A single tryptophan stood out among the leucines and charged side chains of the helical binding site on the target, an IS3/IS911 family transposase from Chlamydiia, possibly one domain of the full protein. The binder was a helical minibinder of 93 residues. Every structure and binding effect described here was predicted by computation, and none was measured.

Target sequence: MSSQRKKYSANFKLKAVLKVLKGDKTSSQLAGELGVNPMMLSKWKKHFFEGGAQIFQSNNTDNTSINEQTITELFEQIGRLKMENEWLKKKLKVLS

Starting binder sequence: SPGRISEELREALEEQAEETEELLEELEEAGPEFREPVEQIKELIKEVREQIEKTKDEDASPEEAREQLRALRRAFRRLLNGLRRLREELARQ

Modelled complex:
Amino acid sequence: MSSQRKKYSANFKLKAVLKVLKGDKTSSQLAGELGVNPMMLSKWKKHFFEGGAQIFQSNNTDNTSINEQTITELFEQIGRLKMENEWLKKKLKVLS
Amino acid sequence: SPGRISEELREALEEQAEETEELLEELEEAGPEFREPVEQIKELIKEVREQIEKTKDEDASPEEAREQLRALRRAFRRLLNGLRRLREELARQ
């Protein structure tokens, strides 16, 4: 089977699958409307269901590490805000 | 869970934002020259509070939650930059 020439964005694939799941039209009708091979749409739907449960799993270390780095930065920012607040307190005493 | 901040972190962010706002209101009362800069920073505090509220969405996808964390970080960074600029301006007086 020859390789597919056309490349579809992740958002296009997601919107296509969501339309299938909405149930207003058959997968074949939607494939025709979108100009997509029906087998590809079926594959995207299958991939969506197989990957969907993973969004509820916390074993992806890359996503966990990115979130942990951002949370660490937020704790640092709290410390910086406390320093700015201490400066404001001192300024207010001078102004009084 | 992915993209959720702890309740402890959320409370700390809220507490510090509230303290900053109280101090800025005292500064605003200290003289009319402080009104405009304080109002500008109060808008940044409002944005921080809005972003904190968005982090309470338990139905957010991992990608949405990650974007919410980044938006919160940006809002907080803007607040800190605004306060730093205010401090530098007031130090020239």

The binder's first and third helices lay along a hydrophobic stripe running from target Leu74 through Ile78 and Leu81 to Leu92, with the tryptophan, Trp87, beside the end of the third helix. Each variant was compared with the parent sequence, meaning the best design at that point. Edited residues always belong to the binder, and the residues they contact belong to the target.

The first variant had phenylalanine in place of both Leu69 and Leu80 in the third helix. Leu69 had touched Asn67 and Thr70, and Leu80 had rested against Gln77, Arg80 and Leu81. The modelled interaction got weaker, and the edits were dropped. Phe69 kept only Thr70, while Phe80 additionally reached Glu84. The binder shifted and its Arg77 lost a salt bridge to Glu73, suggesting that one or both rings were too bulky for the original fit.

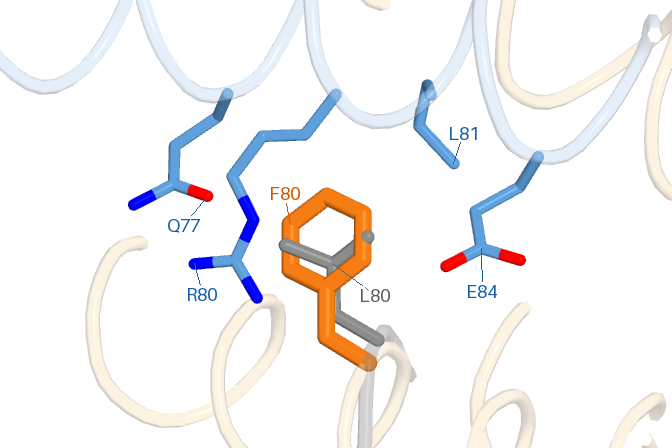
Phenylalanine in place of Leu80 near target Gln77, Arg80, Leu81 and Glu84, with the old side chain gray, the new one orange and target residues blue. Each close-up shows one of several predicted models, with close polar atoms joined by dashes; the text goes by what most predictions agree on, which may be fewer bonds.

Tyrosine in place of Leu24, a first-helix residue that grazed Leu88, was combined with phenylalanine in place of Leu83, a third-helix neighbor of Glu84. This variant came out far behind in the prediction. Tyr24 settled against Leu88 and Phe83 spread across Leu81, Glu84 and Asn85, but binder Leu23 lost Leu88 and Leu92. The larger rings may have displaced packing that mattered more than the contacts they added.

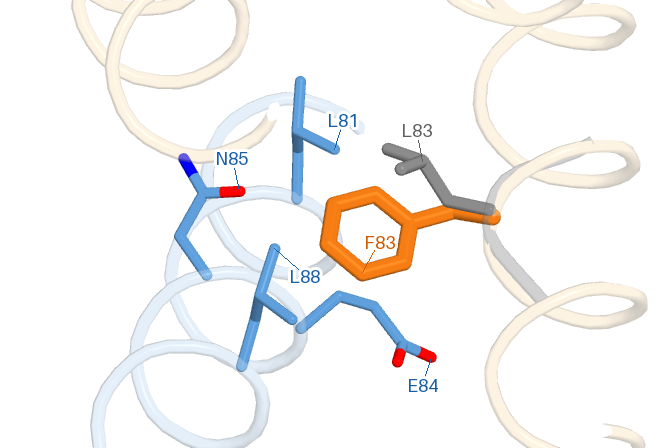
Phenylalanine in place of Leu83, with target Leu81, Glu84, Asn85 and Leu88.

Another variant carried aspartate in place of Glu26, which lay against Leu92, and leucine in place of Arg77, the salt-bridge partner of Glu73. Predicted binding was about the same, so the parent sequence stayed. Asp26 still reached Leu92, whereas Leu77 only brushed target Gln77. The salt bridge appeared dispensable, as solvent-exposed ion pairs often are.

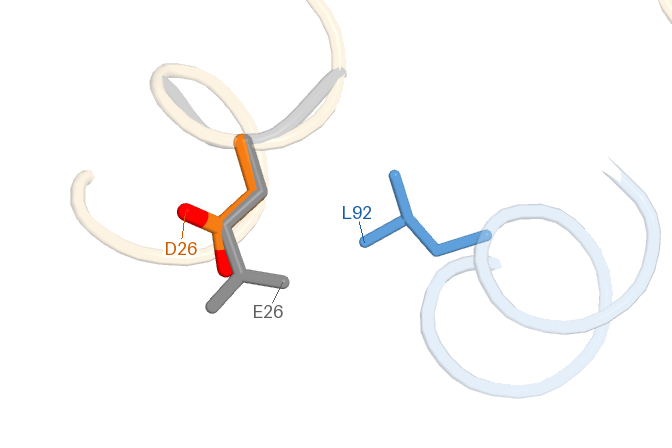
Aspartate in place of Glu26, with target Leu92.

Asparagine in place of Gly3, in the N-terminal loop just within reach of Asn67, was paired with serine in place of Thr20, which touched Leu81 and hydrogen-bonded to Asn85. The pair was computed to be neutral. Asn3 formed a hydrogen bond to Asn67, and Ser20 kept the bond to Asn85 but lost Leu81. Threonine's hydroxyl, which serine shares, seemed more useful here than its methyl group.

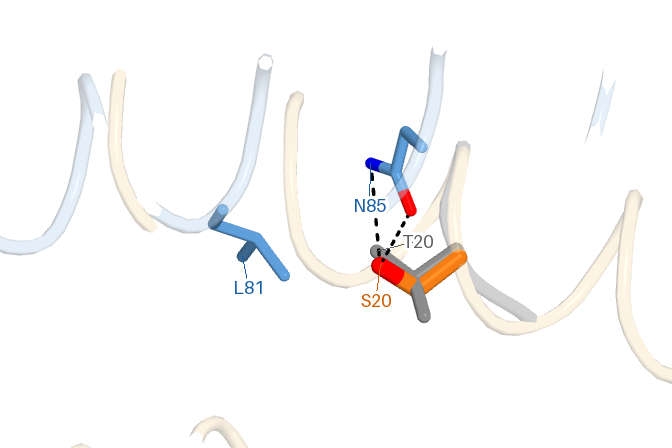
Serine in place of Thr20, with target Leu81 and Asn85.

Serine in place of Glu19 and methionine in place of Arg77 altered residues that formed salt bridges with Lys89 and Glu73, respectively. The modelled interaction hardly changed. Ser19 made only slight contact with Asn85, and Met77 leaned on target Gln77. Both bridges were gone, so neither seemed essential, although new packing elsewhere may have compensated.

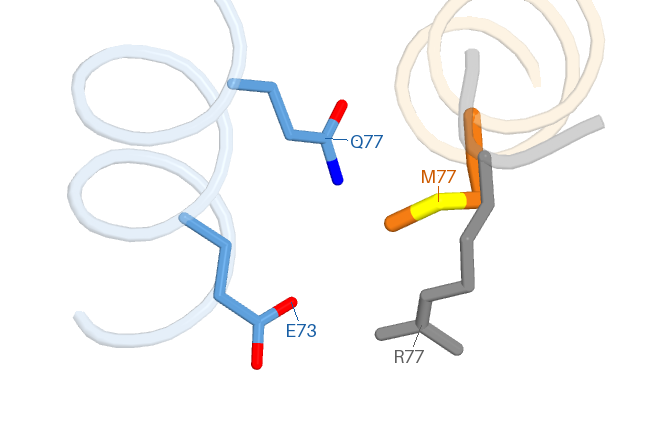
Methionine in place of Arg77, with target Glu73 and Gln77.

Glutamine in place of Gly3, near Asn67, came with tryptophan in place of Thr20, which sat against Leu81 and Asn85. The result was a much poorer predicted binder. The complex could not be modelled reliably, leaving no new contacts to interpret. Since a small serine had been tolerated at position 20, crowding by the large indole ring was a plausible but unproven cause.

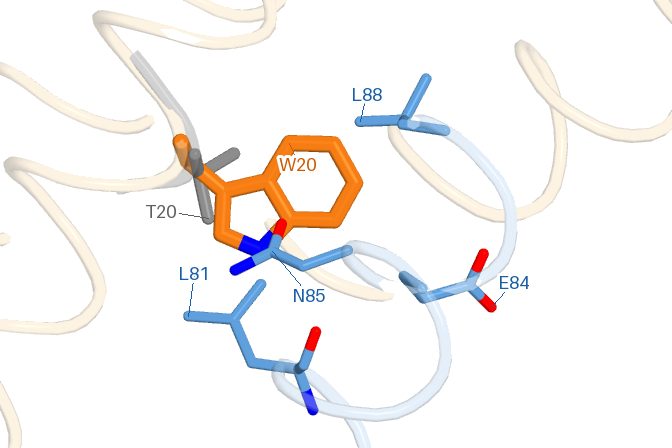
Tryptophan in place of Thr20, laid onto the parent's pose, with target Leu81, Glu84, Asn85 and Leu88.

The next edits were glutamate in place of Ala30, which just reached Leu95, and histidine in place of Arg77, which paired with Glu73. The variant came out level in the prediction. Glu30 lay against Leu95, and His77 skimmed target Gln77 without a salt bridge. The extra contact at the end of the site apparently added little.

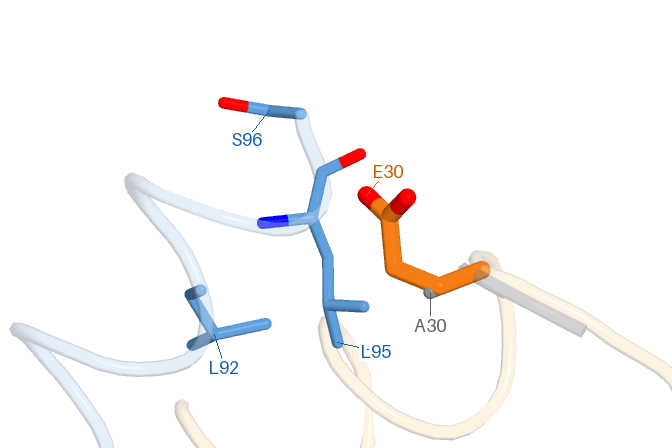
Glutamate in place of Ala30, with target Leu92, Leu95 and Ser96.

In the N-terminal loop, arginine in place of Gly3 accompanied leucine in place of Ile5. The old residues had made glancing contacts, Gly3 with Asn67 and Ile5 with Ile71 and Leu74. This was neither a better nor a poorer predicted binder. Arg3 stayed at the fringe of Asn67 and Leu5 at that of Leu74, probably too loosely engaged to matter.

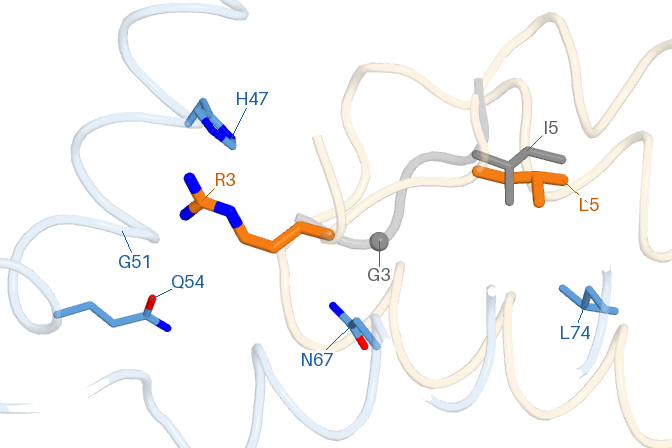
Leucine in place of Ile5 and arginine in place of Gly3, with target His47, Gly51, Gln54, Asn67 and Leu74.

Methionine in place of Leu9, a first-helix residue touching Leu74 and Phe75, was tested with leucine in place of Phe76, a third-helix residue touching Gln77 and Leu81. The modelled interaction got stronger, and this variant became the parent sequence. Met9 extended across Ile71, Leu74, Phe75 and Ile78, while Leu76 kept only Gln77. Binder Gln16 gained a backbone hydrogen bond with Asn85, and Glu19 added packing against Asn85 and Lys89. Flexible methionine may have fitted the hydrophobic patch better, and the smaller leucine may have let the helices settle, but neither edit was tested alone.

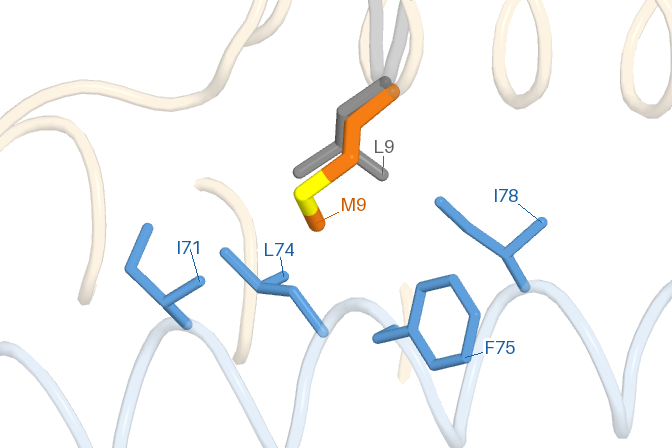
Methionine in place of Leu9, with target Ile71, Leu74, Phe75 and Ile78.

On this background came proline in place of Gly3, at the edge of Asn67, and lysine in place of Arg77, still bridged to Glu73. Predicted binding was essentially unchanged. Pro3 rested on Asn67, and Lys77 only grazed target Gln77. Keeping the positive charge did not preserve the bridge, whose loss again seemed harmless.

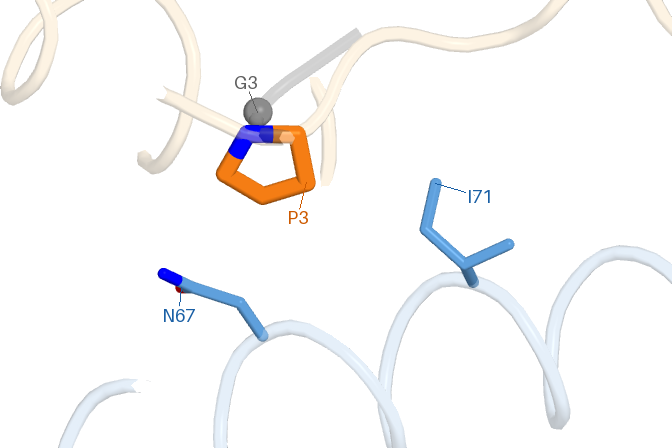
Proline in place of Gly3, with target Asn67 and Ile71.

Tyrosine in place of Arg73 was combined with arginine in place of Leu80. Arg73 had touched Thr70, formed a salt bridge with Glu73 and made a backbone hydrogen bond with Gln77; Leu80 had contacted Gln77, Arg80 and Leu81. The combination was computed to be strongly unfavorable. Tyr73 lay along Glu73, Leu74 and Gln77 without those polar bonds. The new arginine hydrogen-bonded to Gln77 but lost Leu81 and sat close to the target's own Arg80. Charge repulsion and lost hydrophobic packing were likely contributors, though the tyrosine could have added to the cost.

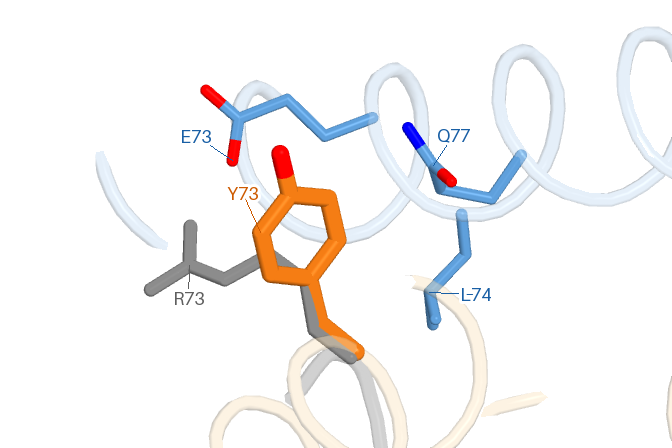
Tyrosine in place of Arg73, with target Glu73, Leu74 and Gln77.

Tyrosine in place of Gly3 and threonine in place of Leu86 changed residues that lightly touched Asn67 and Leu88, respectively. The modelled interaction got much weaker. Tyr3 lay against Asn67, Thr86 had no persistent partner, and binder Leu90 lost its backbone hydrogen bond with Lys91. These modest changes did not explain so large an effect. Threonine, which is less favorable in helices than leucine, may have unsettled the end of the third helix.

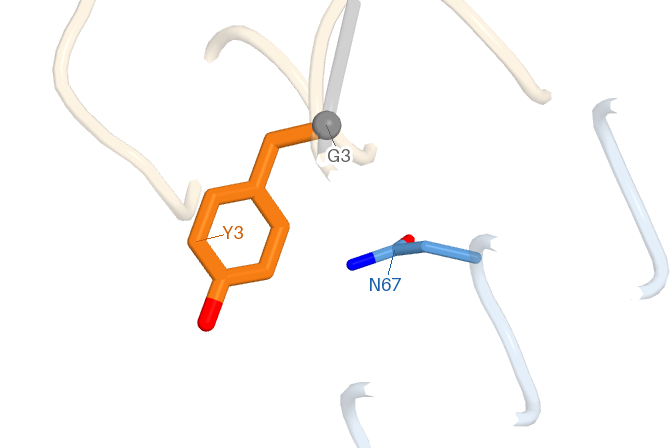
Tyrosine in place of Gly3, with target Asn67.

Threonine in place of Pro2, a loop residue bordering Asn67, was joined by isoleucine in place of Gln16, which touched Leu81 and Lys82 and hydrogen-bonded to Asn85. The prediction put the variant on a par with the parent sequence. Thr2 remained peripheral, and Ile16 kept the packing but not the hydrogen bonds. Binder Glu19 gained a bond to Asn85, which may have offset that loss.

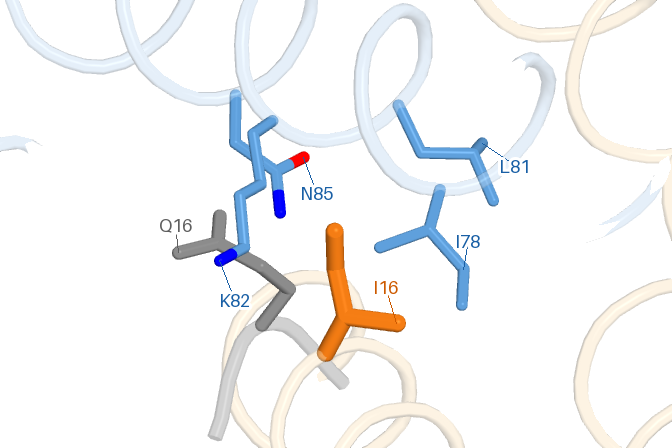
Isoleucine in place of Gln16, with target Ile78, Leu81, Lys82 and Asn85.

A double charge reversal put aspartate in place of Arg66, which then lay against Asn67, and glutamate in place of Arg73, which bridged to Glu73 and contacted Thr70 and Gln77. The modelled interaction held steady. Asp66 kept Asn67. The new glutamate, despite a like charge nearby at target Glu73, touched Thr70 and Leu74 and hydrogen-bonded to Gln77. Packing and hydrogen bonding thus seemed to matter more than charge at this position.

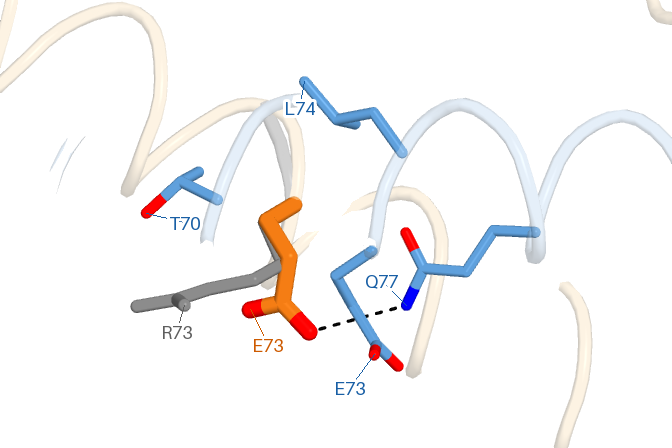
Glutamate in place of Arg73, with target Thr70, Glu73, Leu74 and Gln77.

Valine in place of Ala65, a third-helix residue with no lasting target contact, was paired with glutamine in place of Arg77, the partner of Glu73. This variant came out ahead in the prediction and became the parent sequence. The glutamine hydrogen-bonded to target Gln77, while Val65 just reached Asn67. Binder Gly3 gained backbone hydrogen bonds with Asn67 and Glu68, and Leu69 regained contact with Asn67. Earlier replacements of Arg77 had lacked the bond to Gln77 and brought no gain, so the amide pairing may have helped, but so may valine, by reseating the nearby loop.

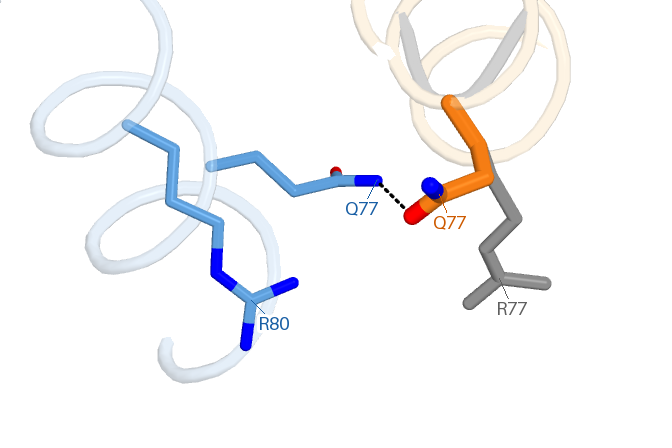
Glutamine in place of Arg77, with target Gln77 and Arg80.

Proline in place of Gly3, whose backbone now bonded to Asn67 and Glu68, was tried with arginine in place of Glu26, beside Leu92. The edits were computed to make little difference. Pro3 contacted Thr64, Asn67 and Glu68 but kept only the hydrogen bond to Asn67, perhaps an even trade. Arg26 touched Leu92 as the acidic residues had.

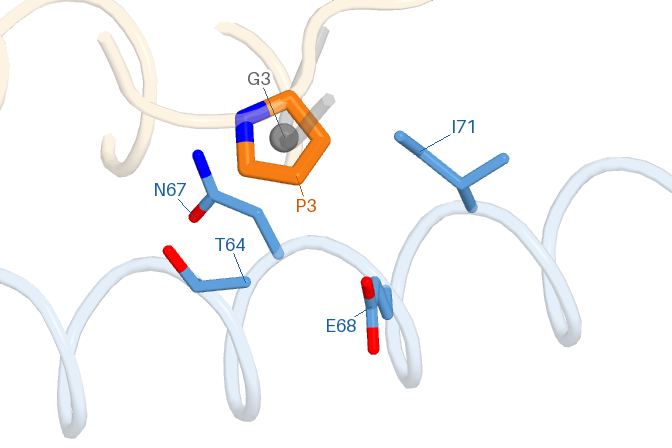
Proline in place of Gly3, with target Thr64, Asn67, Glu68 and Ile71.

Aspartate in place of Gly3, hydrogen-bonded to Asn67 and Glu68, came with phenylalanine in place of Leu69, which touched Asn67, Thr70 and Ile71. The variant was a poorer predicted binder. Asp3 lost both bonds and moved to Ser65, Phe69 contacted Ile66, Thr70 and Leu74, and binder Met9 lost Ile78. Both variants containing Phe69 had fallen behind, hinting that the ring disturbed this end of the interface, although it was never tested alone.

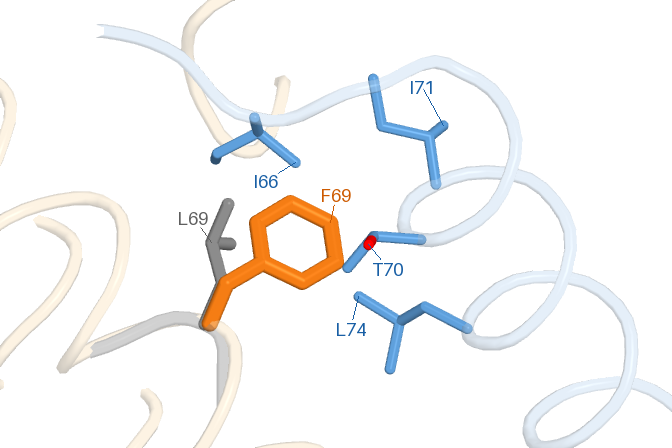
Phenylalanine in place of Leu69, with target Ile66, Thr70, Ile71 and Leu74.

Leucine in place of Ala17, which skimmed Leu81, was combined with arginine in place of Glu26, next to Leu92. The modelled interaction was about as strong as before. Leu17 came no more fully into contact with Leu81, and Arg26 retained Leu92. Position 26 appeared indifferent to charge, presumably because it met the leucine through the aliphatic part of its side chain.

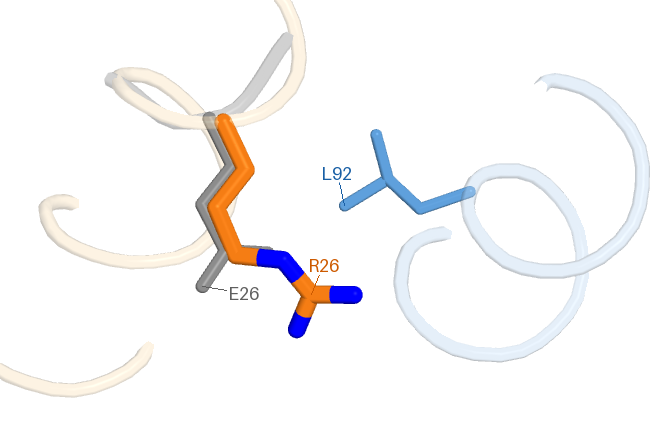
Arginine in place of Glu26, with target Leu92.

The best design overall carried methionine in place of Leu9, valine in place of Ala65, leucine in place of Phe76 and glutamine in place of Arg77. It was a better predicted binder than the starting design, and its interface was modelled with confidence.

Final binder sequence: SPGRISEEMREALEEQAEETEELLEELEEAGPEFREPVEQIKELIKEVREQIEKTKDEDASPEEVREQLRALRRALQRLLNGLRRLREELARQ

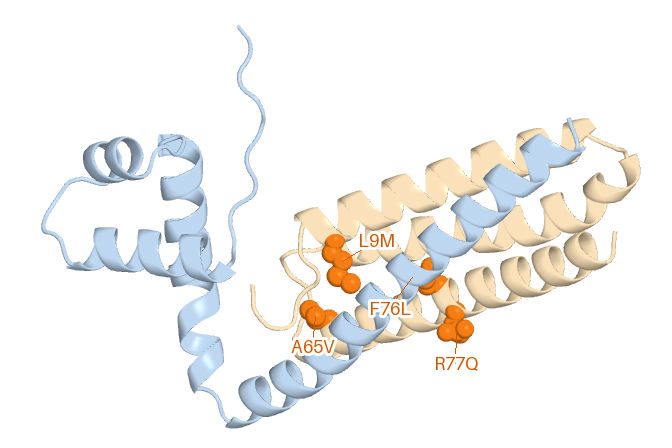
The final complex, with the target pale blue, the binder pale orange and the side chains that differ from the start shown as orange spheres.

Overall, the predictions favored medium-sized aliphatic side chains along the target's hydrophobic stripe. Binder Met9 and Leu13 covered the patch from Ile71 to Ile78, Leu79 and Leu80 met Leu81, Leu23 and Leu27 covered the region of Leu88 and Leu92, and Leu90 lay against Trp87. Leucine was also the favored choice at binder positions 69, 76, 83 and 86, though all these preferences rested on paired edits. Among polar contacts, the predictions favored a small hydroxyl residue at binder position 20 for target Asn85, and glutamine at 77, together with Val65, for target Gln77. Glycine or proline suited binder position 3 beside Asn67, while the salt bridges to target Glu73 and Lys89 were expendable. The features to avoid, each seen in a poorer predicted binder, were aromatic replacements at binder positions 20, 24, 69, 80 and 83, tyrosine at 3 or 73, aspartate at 3, threonine at 86, and a positive charge at 80 facing the target's Arg80.